# Varying a nanobody against a Deinococcus transcriptional regulator

The nanobody in this study covers a mostly helical surface on a predicted transcriptional regulator from Deinococcus. The patch takes in two stretches of the target chain and mixes small and nonpolar residues with charged ones.

Target sequence: MVAKTDKGPTESRVTFGRRLREERQKRQMTLEDLAEASGITWSYIAQVEVGRRNISVDNMHLLAAGVGVPLRELL

Starting nanobody: QWQLVESGGGLVQAGGSLRLSCTASGFVSEILLMGWYRQTAGNEREWVAYILSSGKTLYADSVKGRFTISRDNAKNTVYLQMNSLKPEDTAVYYCAAPARGEIELSWGQGTPVTVSS

Here is the predicted structure of the unmutated complex.
Amino acid sequence: MVAKTDKGPTESRVTFGRRLREERQKRQMTLEDLAEASGITWSYIAQVEVGRRNISVDNMHLLAAGVGVPLRELL
Amino acid sequence: QWQLVESGGGLVQAGGSLRLSCTASGFVSEILLMGWYRQTAGNEREWVAYILSSGKTLYADSVKGRFTISRDNAKNTVYLQMNSLKPEDTAVYYCAAPARGEIELSWGQGTPVTVSS
């Protein structure tokens, strides 16, 4: 891919956010519940779920652990 | 560092009850939540229940009203009381906990539960 104008988040970022939300919602977790489980603030998680954050790999692992799946299931 | 040990699995008739235990041994001051998962042959691991550090409990729809998760913080032990068991509850049950500073969940070895009809 040739990066020229960033019109939105990468496909991987969008996929991660969507799948994270799906797994969180399957468990009926609020954003605050996932914040407690992951150590990441609920406002950051909200932005991650809609693809608005360039999240670090370590934070992705923390969120995956918080919803109880290996990270690869959210990519 | 620390380890998870499940117990309480076994064979039970439909309609019966079992109580599973999961004890975290070693240094465990950083456990943020504990949960139960189950897995049947040929299928992916399925979440069953969480208990958060706040004491809030969360359940999969398939077990709501039949299973109760609870915690004894003094013993670093989480219990899963399983009532009104059905054959479809047959699985290997795993305890899991993320701890602060760990990247992935720690898993126990699993405790098999068989519910006969």

Residues are numbered sequentially along each chain, not by an antibody scheme. At the start, the binder's CDR2 lies against target M29, D33, E36 and V67, its CDR3 meets target H61, A65 and G68, and its framework reaches target R27 and Q28.

All structures and binding outcomes here are computed, not measured. Each mutant is made from, and compared with, the current lead, meaning the best design so far. Replacements always refer to the binder.

## 1. E104->H

E104, in CDR3, only grazes target H61. By the model's reckoning, the E104->H mutant is about as good a binder as the current lead. The histidine finds no steady partner, although binder L33 gains contact with target G66. Position 104 probably contributes little, and the glutamate stays.

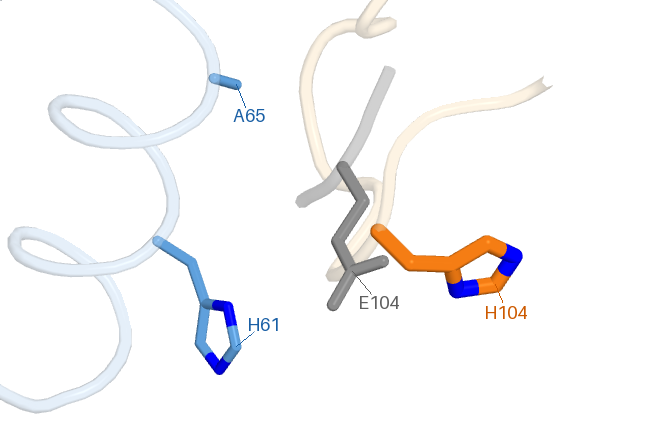
E104->H near target H61 and A65, with the old side chain in gray, the new one in orange and target residues in blue. Throughout, dashed lines are the polar contacts of just the one model drawn; the text goes by what most predictions agree on, which may be fewer bonds.

## 2. L58->H

L58, in CDR2, rests against target M29. The prediction for L58->H is a regression from the current lead. The mutant cannot be placed reliably on the target, but a polar ring is plausibly a poor partner for a greasy methionine.

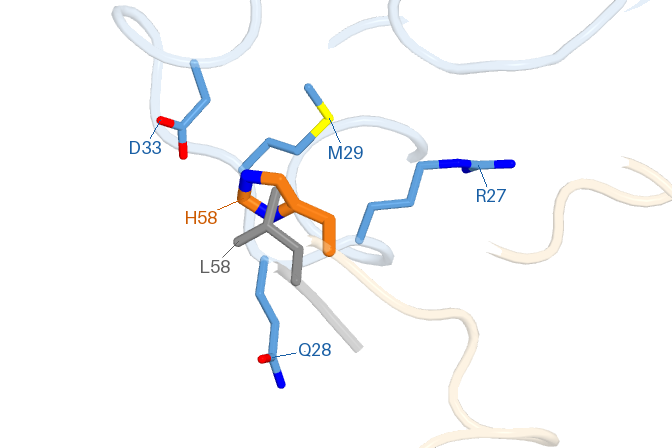
L58->H with target R27, Q28, M29 and D33.

## 3. Y50->Q/L52->N/S54->K/I103->Y

Binder Y50 lies against target M29 and V67 and hydrogen-bonds to the backbone of target G66 and G68. Binder L52 covers target D33 and E36, S54 bonds to target E36, and I103 touches target H61.

Here the replacements together lower predicted binding, and no dependable complex emerges. Making positions 50 and 52 small or polar may cost packing, though no single change can be blamed.

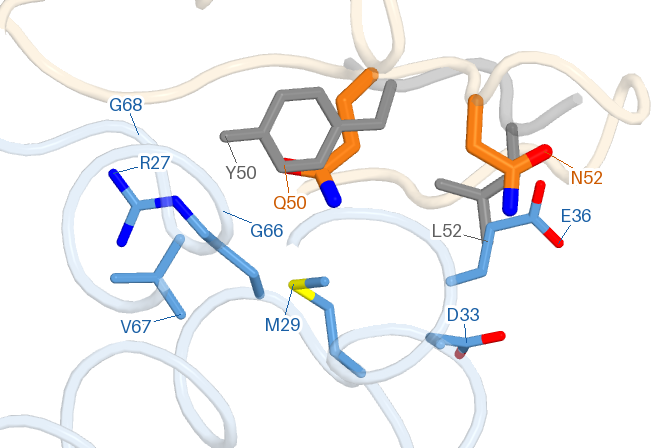
Y50->Q and L52->N among target M29, D33, E36 and V67.

## 4. Y50->M

This replacement removes both the ring that meets target M29 and V67 and the hydroxyl that reaches the target backbone. The model marks Y50->M as affinity-reducing. The binding geometry is uncertain, but since methionine is also hydrophobic, the loss suggests that greasiness alone is not enough here.

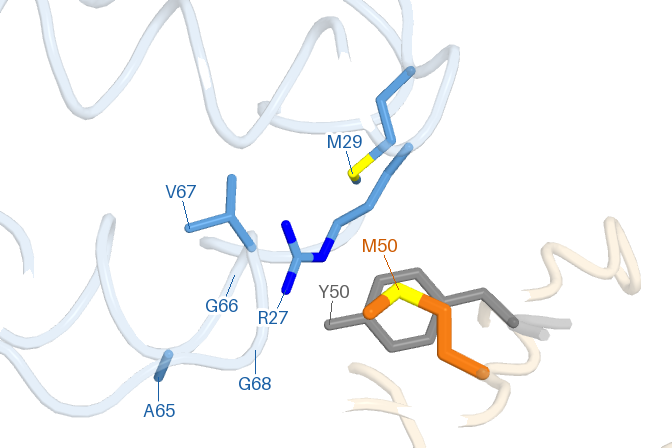
Y50->M beside target R27, M29 and A65 through G68.

## 5. L52->Y/S53->N/S54->R/Y59->H

In CDR2, L52 sits on target D33 and E36, both serines hydrogen-bond to target E36, and Y59 brushes target Q28. By the model's reckoning, this mutant is a weaker binder than the current lead. Its contacts cannot be read with confidence. Three larger side chains may crowd the loop where it meets target E36.

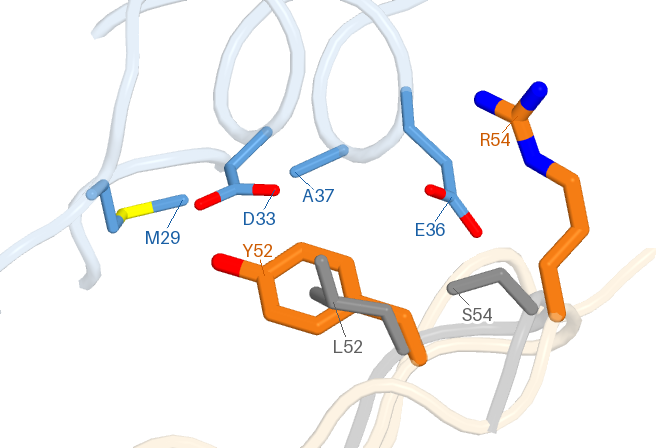
L52->Y and S54->R, laid onto the earlier design's pose, with target M29, D33, E36 and A37.

## 6. L32->M/S54->R/L58->F/L105->D

L32, in CDR1, skims target E36 and A37. Binder S54 bonds to target E36, L58 touches target M29, and L105 lies over target A65 and G68. The computed result is essentially no change from the current lead, which is retained.

Binder M32 now meets target A37, R54 forms a salt bridge with target E36, and F58 covers target M29 and D33, while D105 has no stable contact. Elsewhere, binder L52 gains target A37, but I103 leaves target H61, and framework D61 and K64 lose their bonds to target Q28. Gains and losses may cancel.

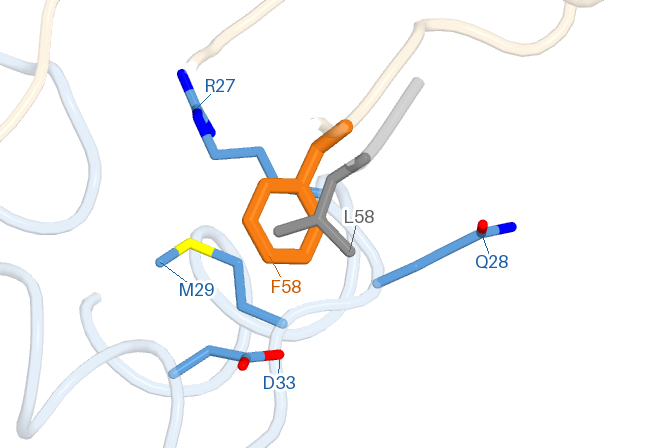
L58->F with target R27, Q28, M29 and D33.

## 7. L32->A

Binder L32, in marginal contact with target E36 and A37, is trimmed to a methyl group. Here L32->A keeps predicted binding steady. The alanine just reaches target A37, so the larger side chain seems dispensable in this design. The current lead stands.

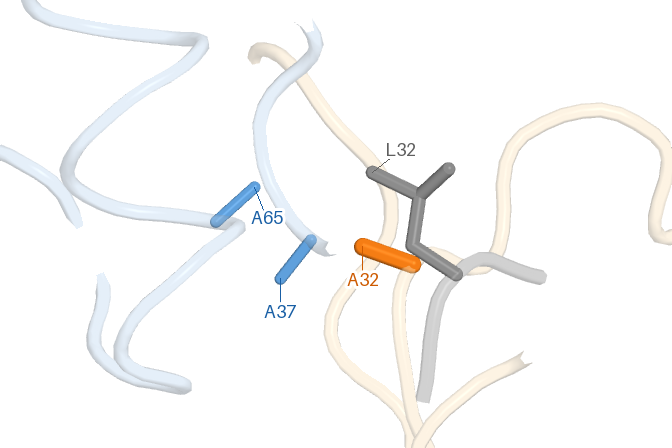
L32->A near target A37 and A65, with the old binder laid onto the new pose.

## 8. L58->Y

Tyrosine takes the place of the leucine that leans on target M29. The model classes L58->Y as affinity-reducing. With no trustworthy structure to inspect, either the ring's bulk or its hydroxyl could be responsible.

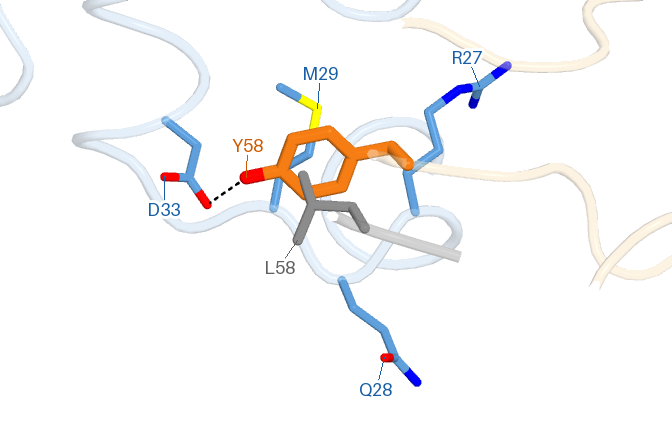
L58->Y with target R27, Q28, M29 and D33.

## 9. Y59->H

Y59, in CDR2, makes only glancing contact with target Q28. By the model's reckoning, the Y59->H mutant binds about as well as the current lead and does not displace it. Histidine touches target Q28 just as lightly, and binder L33 picks up target G66. This side chain appears peripheral.

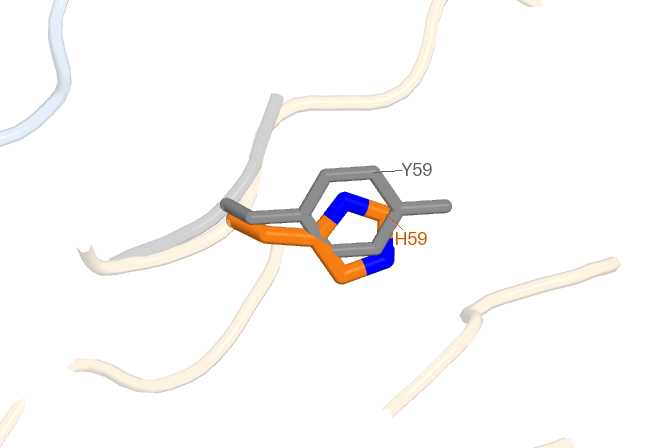
Y59->H, with no target residue close enough to be drawn.

## 10. L58->F

Binder L58, the neighbor of target M29, becomes phenylalanine with no accompanying replacement. The prediction is no real change from the current lead, so leucine stays.

The ring spreads over target Q28, M29 and D33 without evident benefit. Since phenylalanine fits where tyrosine and histidine fare worse, polarity is a likelier problem at this position than size.

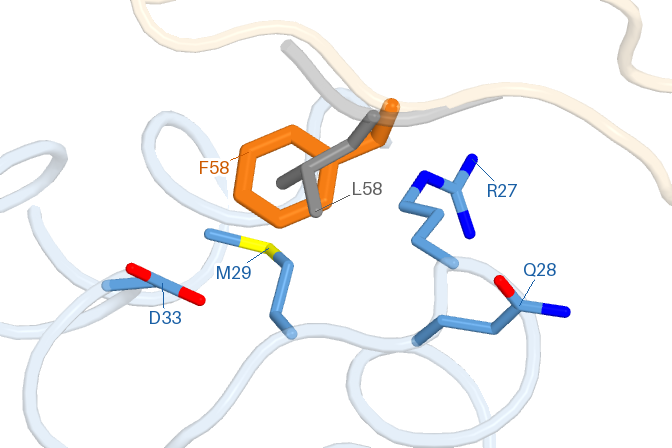
L58->F beside target R27, Q28, M29 and D33.

## 11. I103->L

I103, in CDR3, lies against target H61. Here I103->L raises predicted binding, and the mutant becomes the current lead.

Leucine keeps target H61 and also reaches target D58 and L62. The two side chains are isomers, so the gain probably comes from shape: branching one carbon farther from the backbone may let leucine settle more fully against the helix.

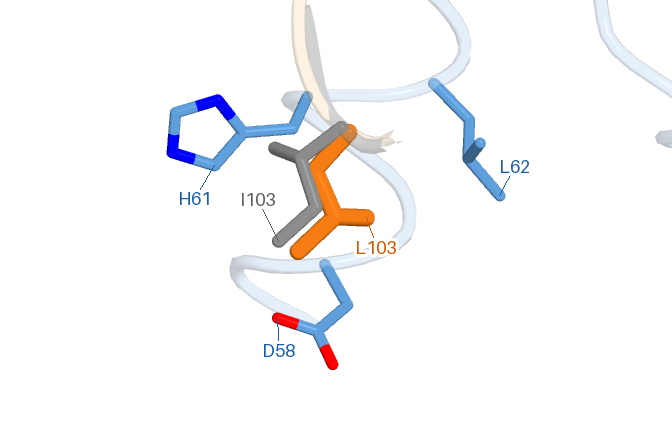
I103->L against target D58, H61 and L62.

## 12. S53->K

Binder S53 hydrogen-bonds to target E36 through both backbone and side chain. The model rates S53->K as affinity-neutral, and it is not carried forward. Lysine loses those bonds and only skirts the glutamate, forming no salt bridge despite its opposite charge. The serine's bonds may matter less than they appear to.

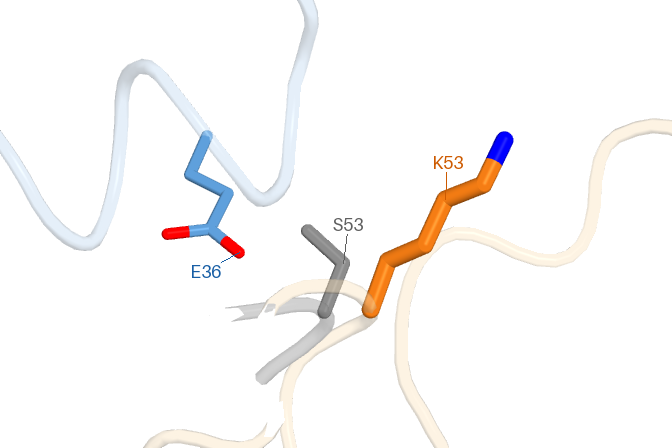
S53->K next to target E36.

## 13. Y50->F/Y59->L/P98->A/L105->E

In the current lead, Y50 touches target R27 and M29 and bonds to the backbone of target V67 and G68, while Y59 grazes target Q28. In CDR3, P98 meets target A65, and L105 covers target A65 and G68. By the model's reckoning, this mutant is a stronger binder than the current lead, and all four replacements are carried forward.

Binder F50 nestles against target R27, M29 and V67, and framework Y37 gains a bond to the backbone of target V67. The backbone of binder L59 bonds to target Q28, A98 keeps target A65, and E105 lies along target A65, V69 and P70. The credit cannot be divided, but the hydroxyl at position 50 is evidently dispensable in this setting.

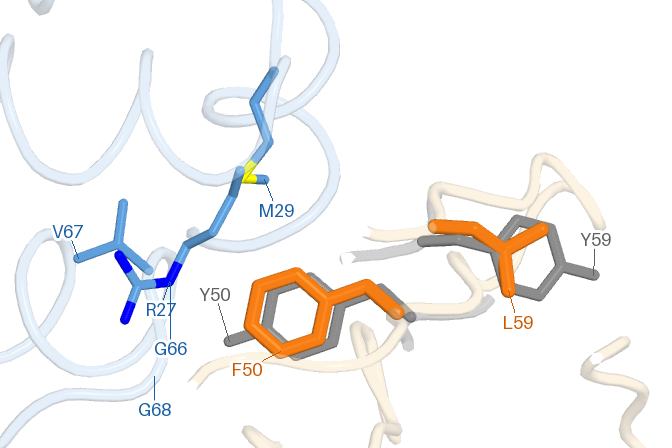
Y50->F and Y59->L with target R27, M29 and G66 through G68.

## 14. L32->D/S53->T/S54->K/E104->R

Binder L32 now rests on target A37 and S38. The two serines bond to target E36, and binder E104 lightly touches target H61 and A65. The prediction is a large regression from the current lead, with no credible bound arrangement. Placing a charge against target A37 while disturbing both serines could explain it, but the effects are not separable.

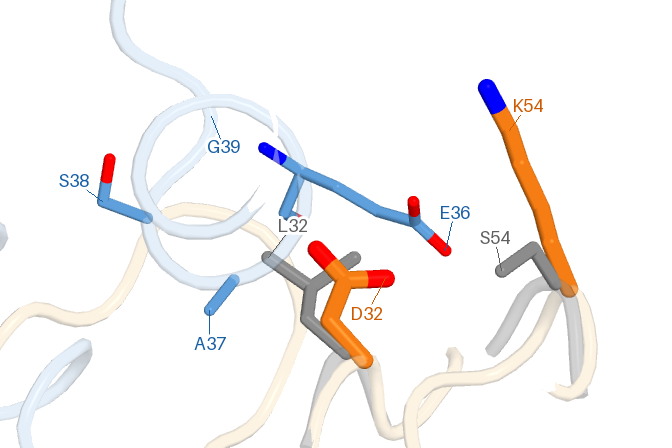
L32->D and S54->K, laid onto the earlier design's pose, with target E36 through G39.

## 15. L103->Y

Binder L103 contacts target D58, H61 and L62, and its backbone bonds to that histidine. Here L103->Y keeps modelled binding steady, and leucine is retained.

Tyrosine covers the same residues. The backbone bond disappears, but binder E104 gains a bond to target H61. This site seems to have room for a ring, which hints that the trouble in mutant 3 lies in CDR2.

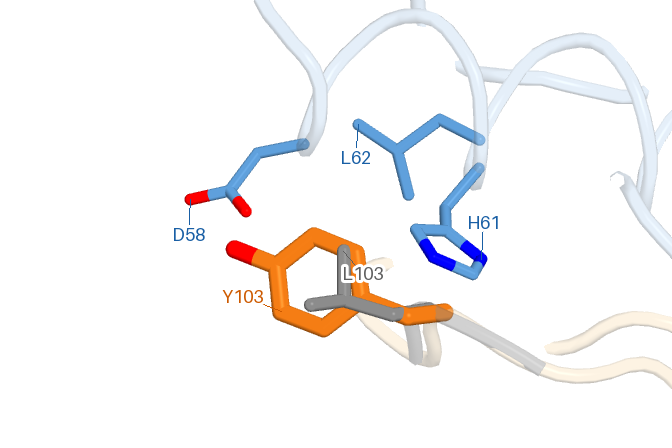
L103->Y against target D58, H61 and L62.

## 16. L32->A/L52->H/L58->H/E105->K

Binder L32 sits on target A37 and S38, L52 on target D33 and E36, and E105 on target A65, V69 and P70. Binder L58 is now only loosely in touch with target M29 and its surroundings.

The model marks this combination as strongly affinity-reducing and yields no reliable contacts. L58->H is unfavorable alone in mutant 2 and may contribute, but so may the polar ring at 52, the charge reversal at 105 or the shorter side chain at 32.

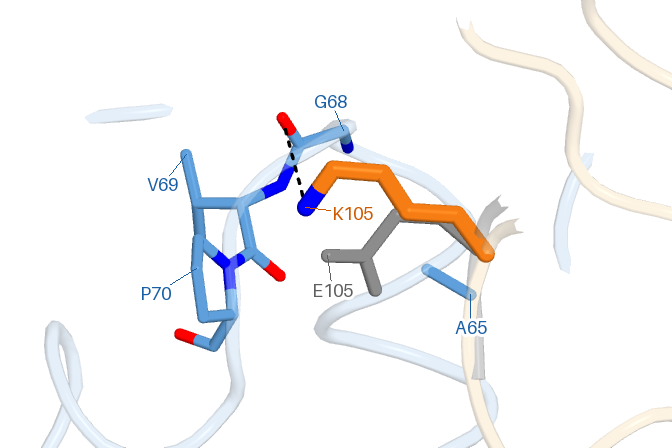
E105->K near target A65, G68, V69 and P70.

## 17. E105->F

Binder E105 holds a carboxylate beside target A65, V69 and P70, all of them nonpolar. The prediction for E105->F is a large improvement on the current lead, which this mutant replaces.

The ring lies on target A65 and G68, while binder Y37 loses its bond to the backbone of target V67. Alanine and glycine leave a shallow surface that a flat ring can cover. The gain plausibly comes from burying that surface without having to strip water from a charge.

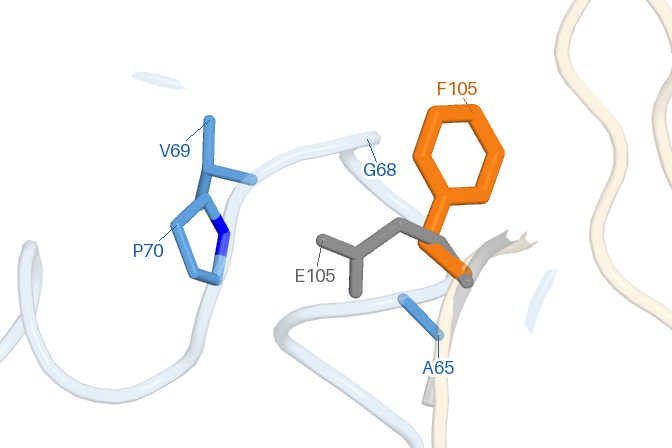
E105->F near target A65, G68, V69 and P70.

## 18. F50->E/L103->T/E104->D/F105->Y

Binder F50 contacts target R27, M29 and V67. In CDR3, L103 meets target D58, H61 and L62, E104 brushes target H61 and A65, and F105 covers target A65 and G68.

Here the replacements sharply lower predicted binding, and the model settles on no convincing complex. A charge at 50 and a short polar residue at 103 probably undo hydrophobic packing, though neither is tested alone.

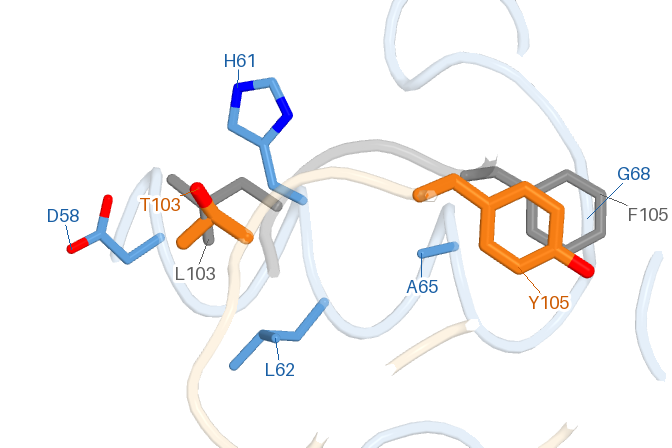
L103->T and F105->Y with target D58, H61, L62, A65 and G68.

## What this target wants from a binder

The best design is mutant 17, which is predicted to bind far better than the start. Relative to the starting sequence, it carries Y50->F/Y59->L/P98->A/I103->L/L105->F.

Final nanobody: QWQLVESGGGLVQAGGSLRLSCTASGFVSEILLMGWYRQTAGNEREWVAFILSSGKTLLADSVKGRFTISRDNAKNTVYLQMNSLKPEDTAVYYCAAAARGELEFSWGQGTPVTVSS

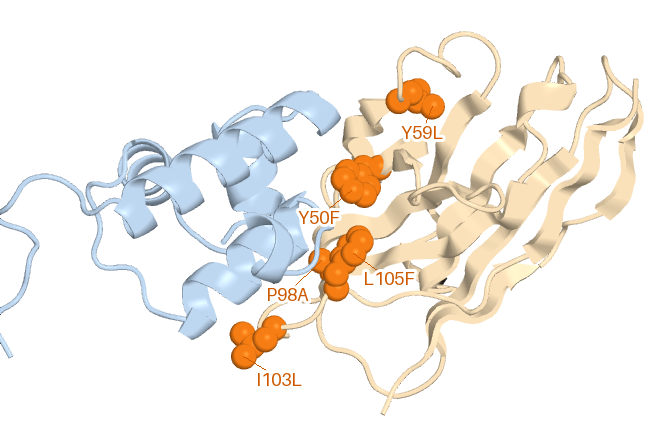
The final complex, with the target in pale blue, the binder in pale orange and side chains that differ from the start as orange spheres.

The predictions favor well-shaped hydrophobic side chains in CDR3. The clearest evidence is for phenylalanine at binder position 105, over target A65 and G68, and leucine at 103, against target D58, H61 and L62, where tyrosine does about as well.

In CDR2, they favor an aromatic ring at 50 and leucine or phenylalanine at 58, both near target M29. The final design also keeps binder L52, S53 and S54 around target E36, a salt bridge from binder K56 to target D33, and framework bonds to target R27 and Q28. Of these positions only 53 is varied alone, and it accepts lysine. Single replacements at 32, 59 and 104 also make little predicted difference.

The predictions argue against methionine at 50 and polar rings at 58. Less specifically, they disfavor combinations that crowd positions 52 to 54 or put polar and charged groups at several packing positions at once.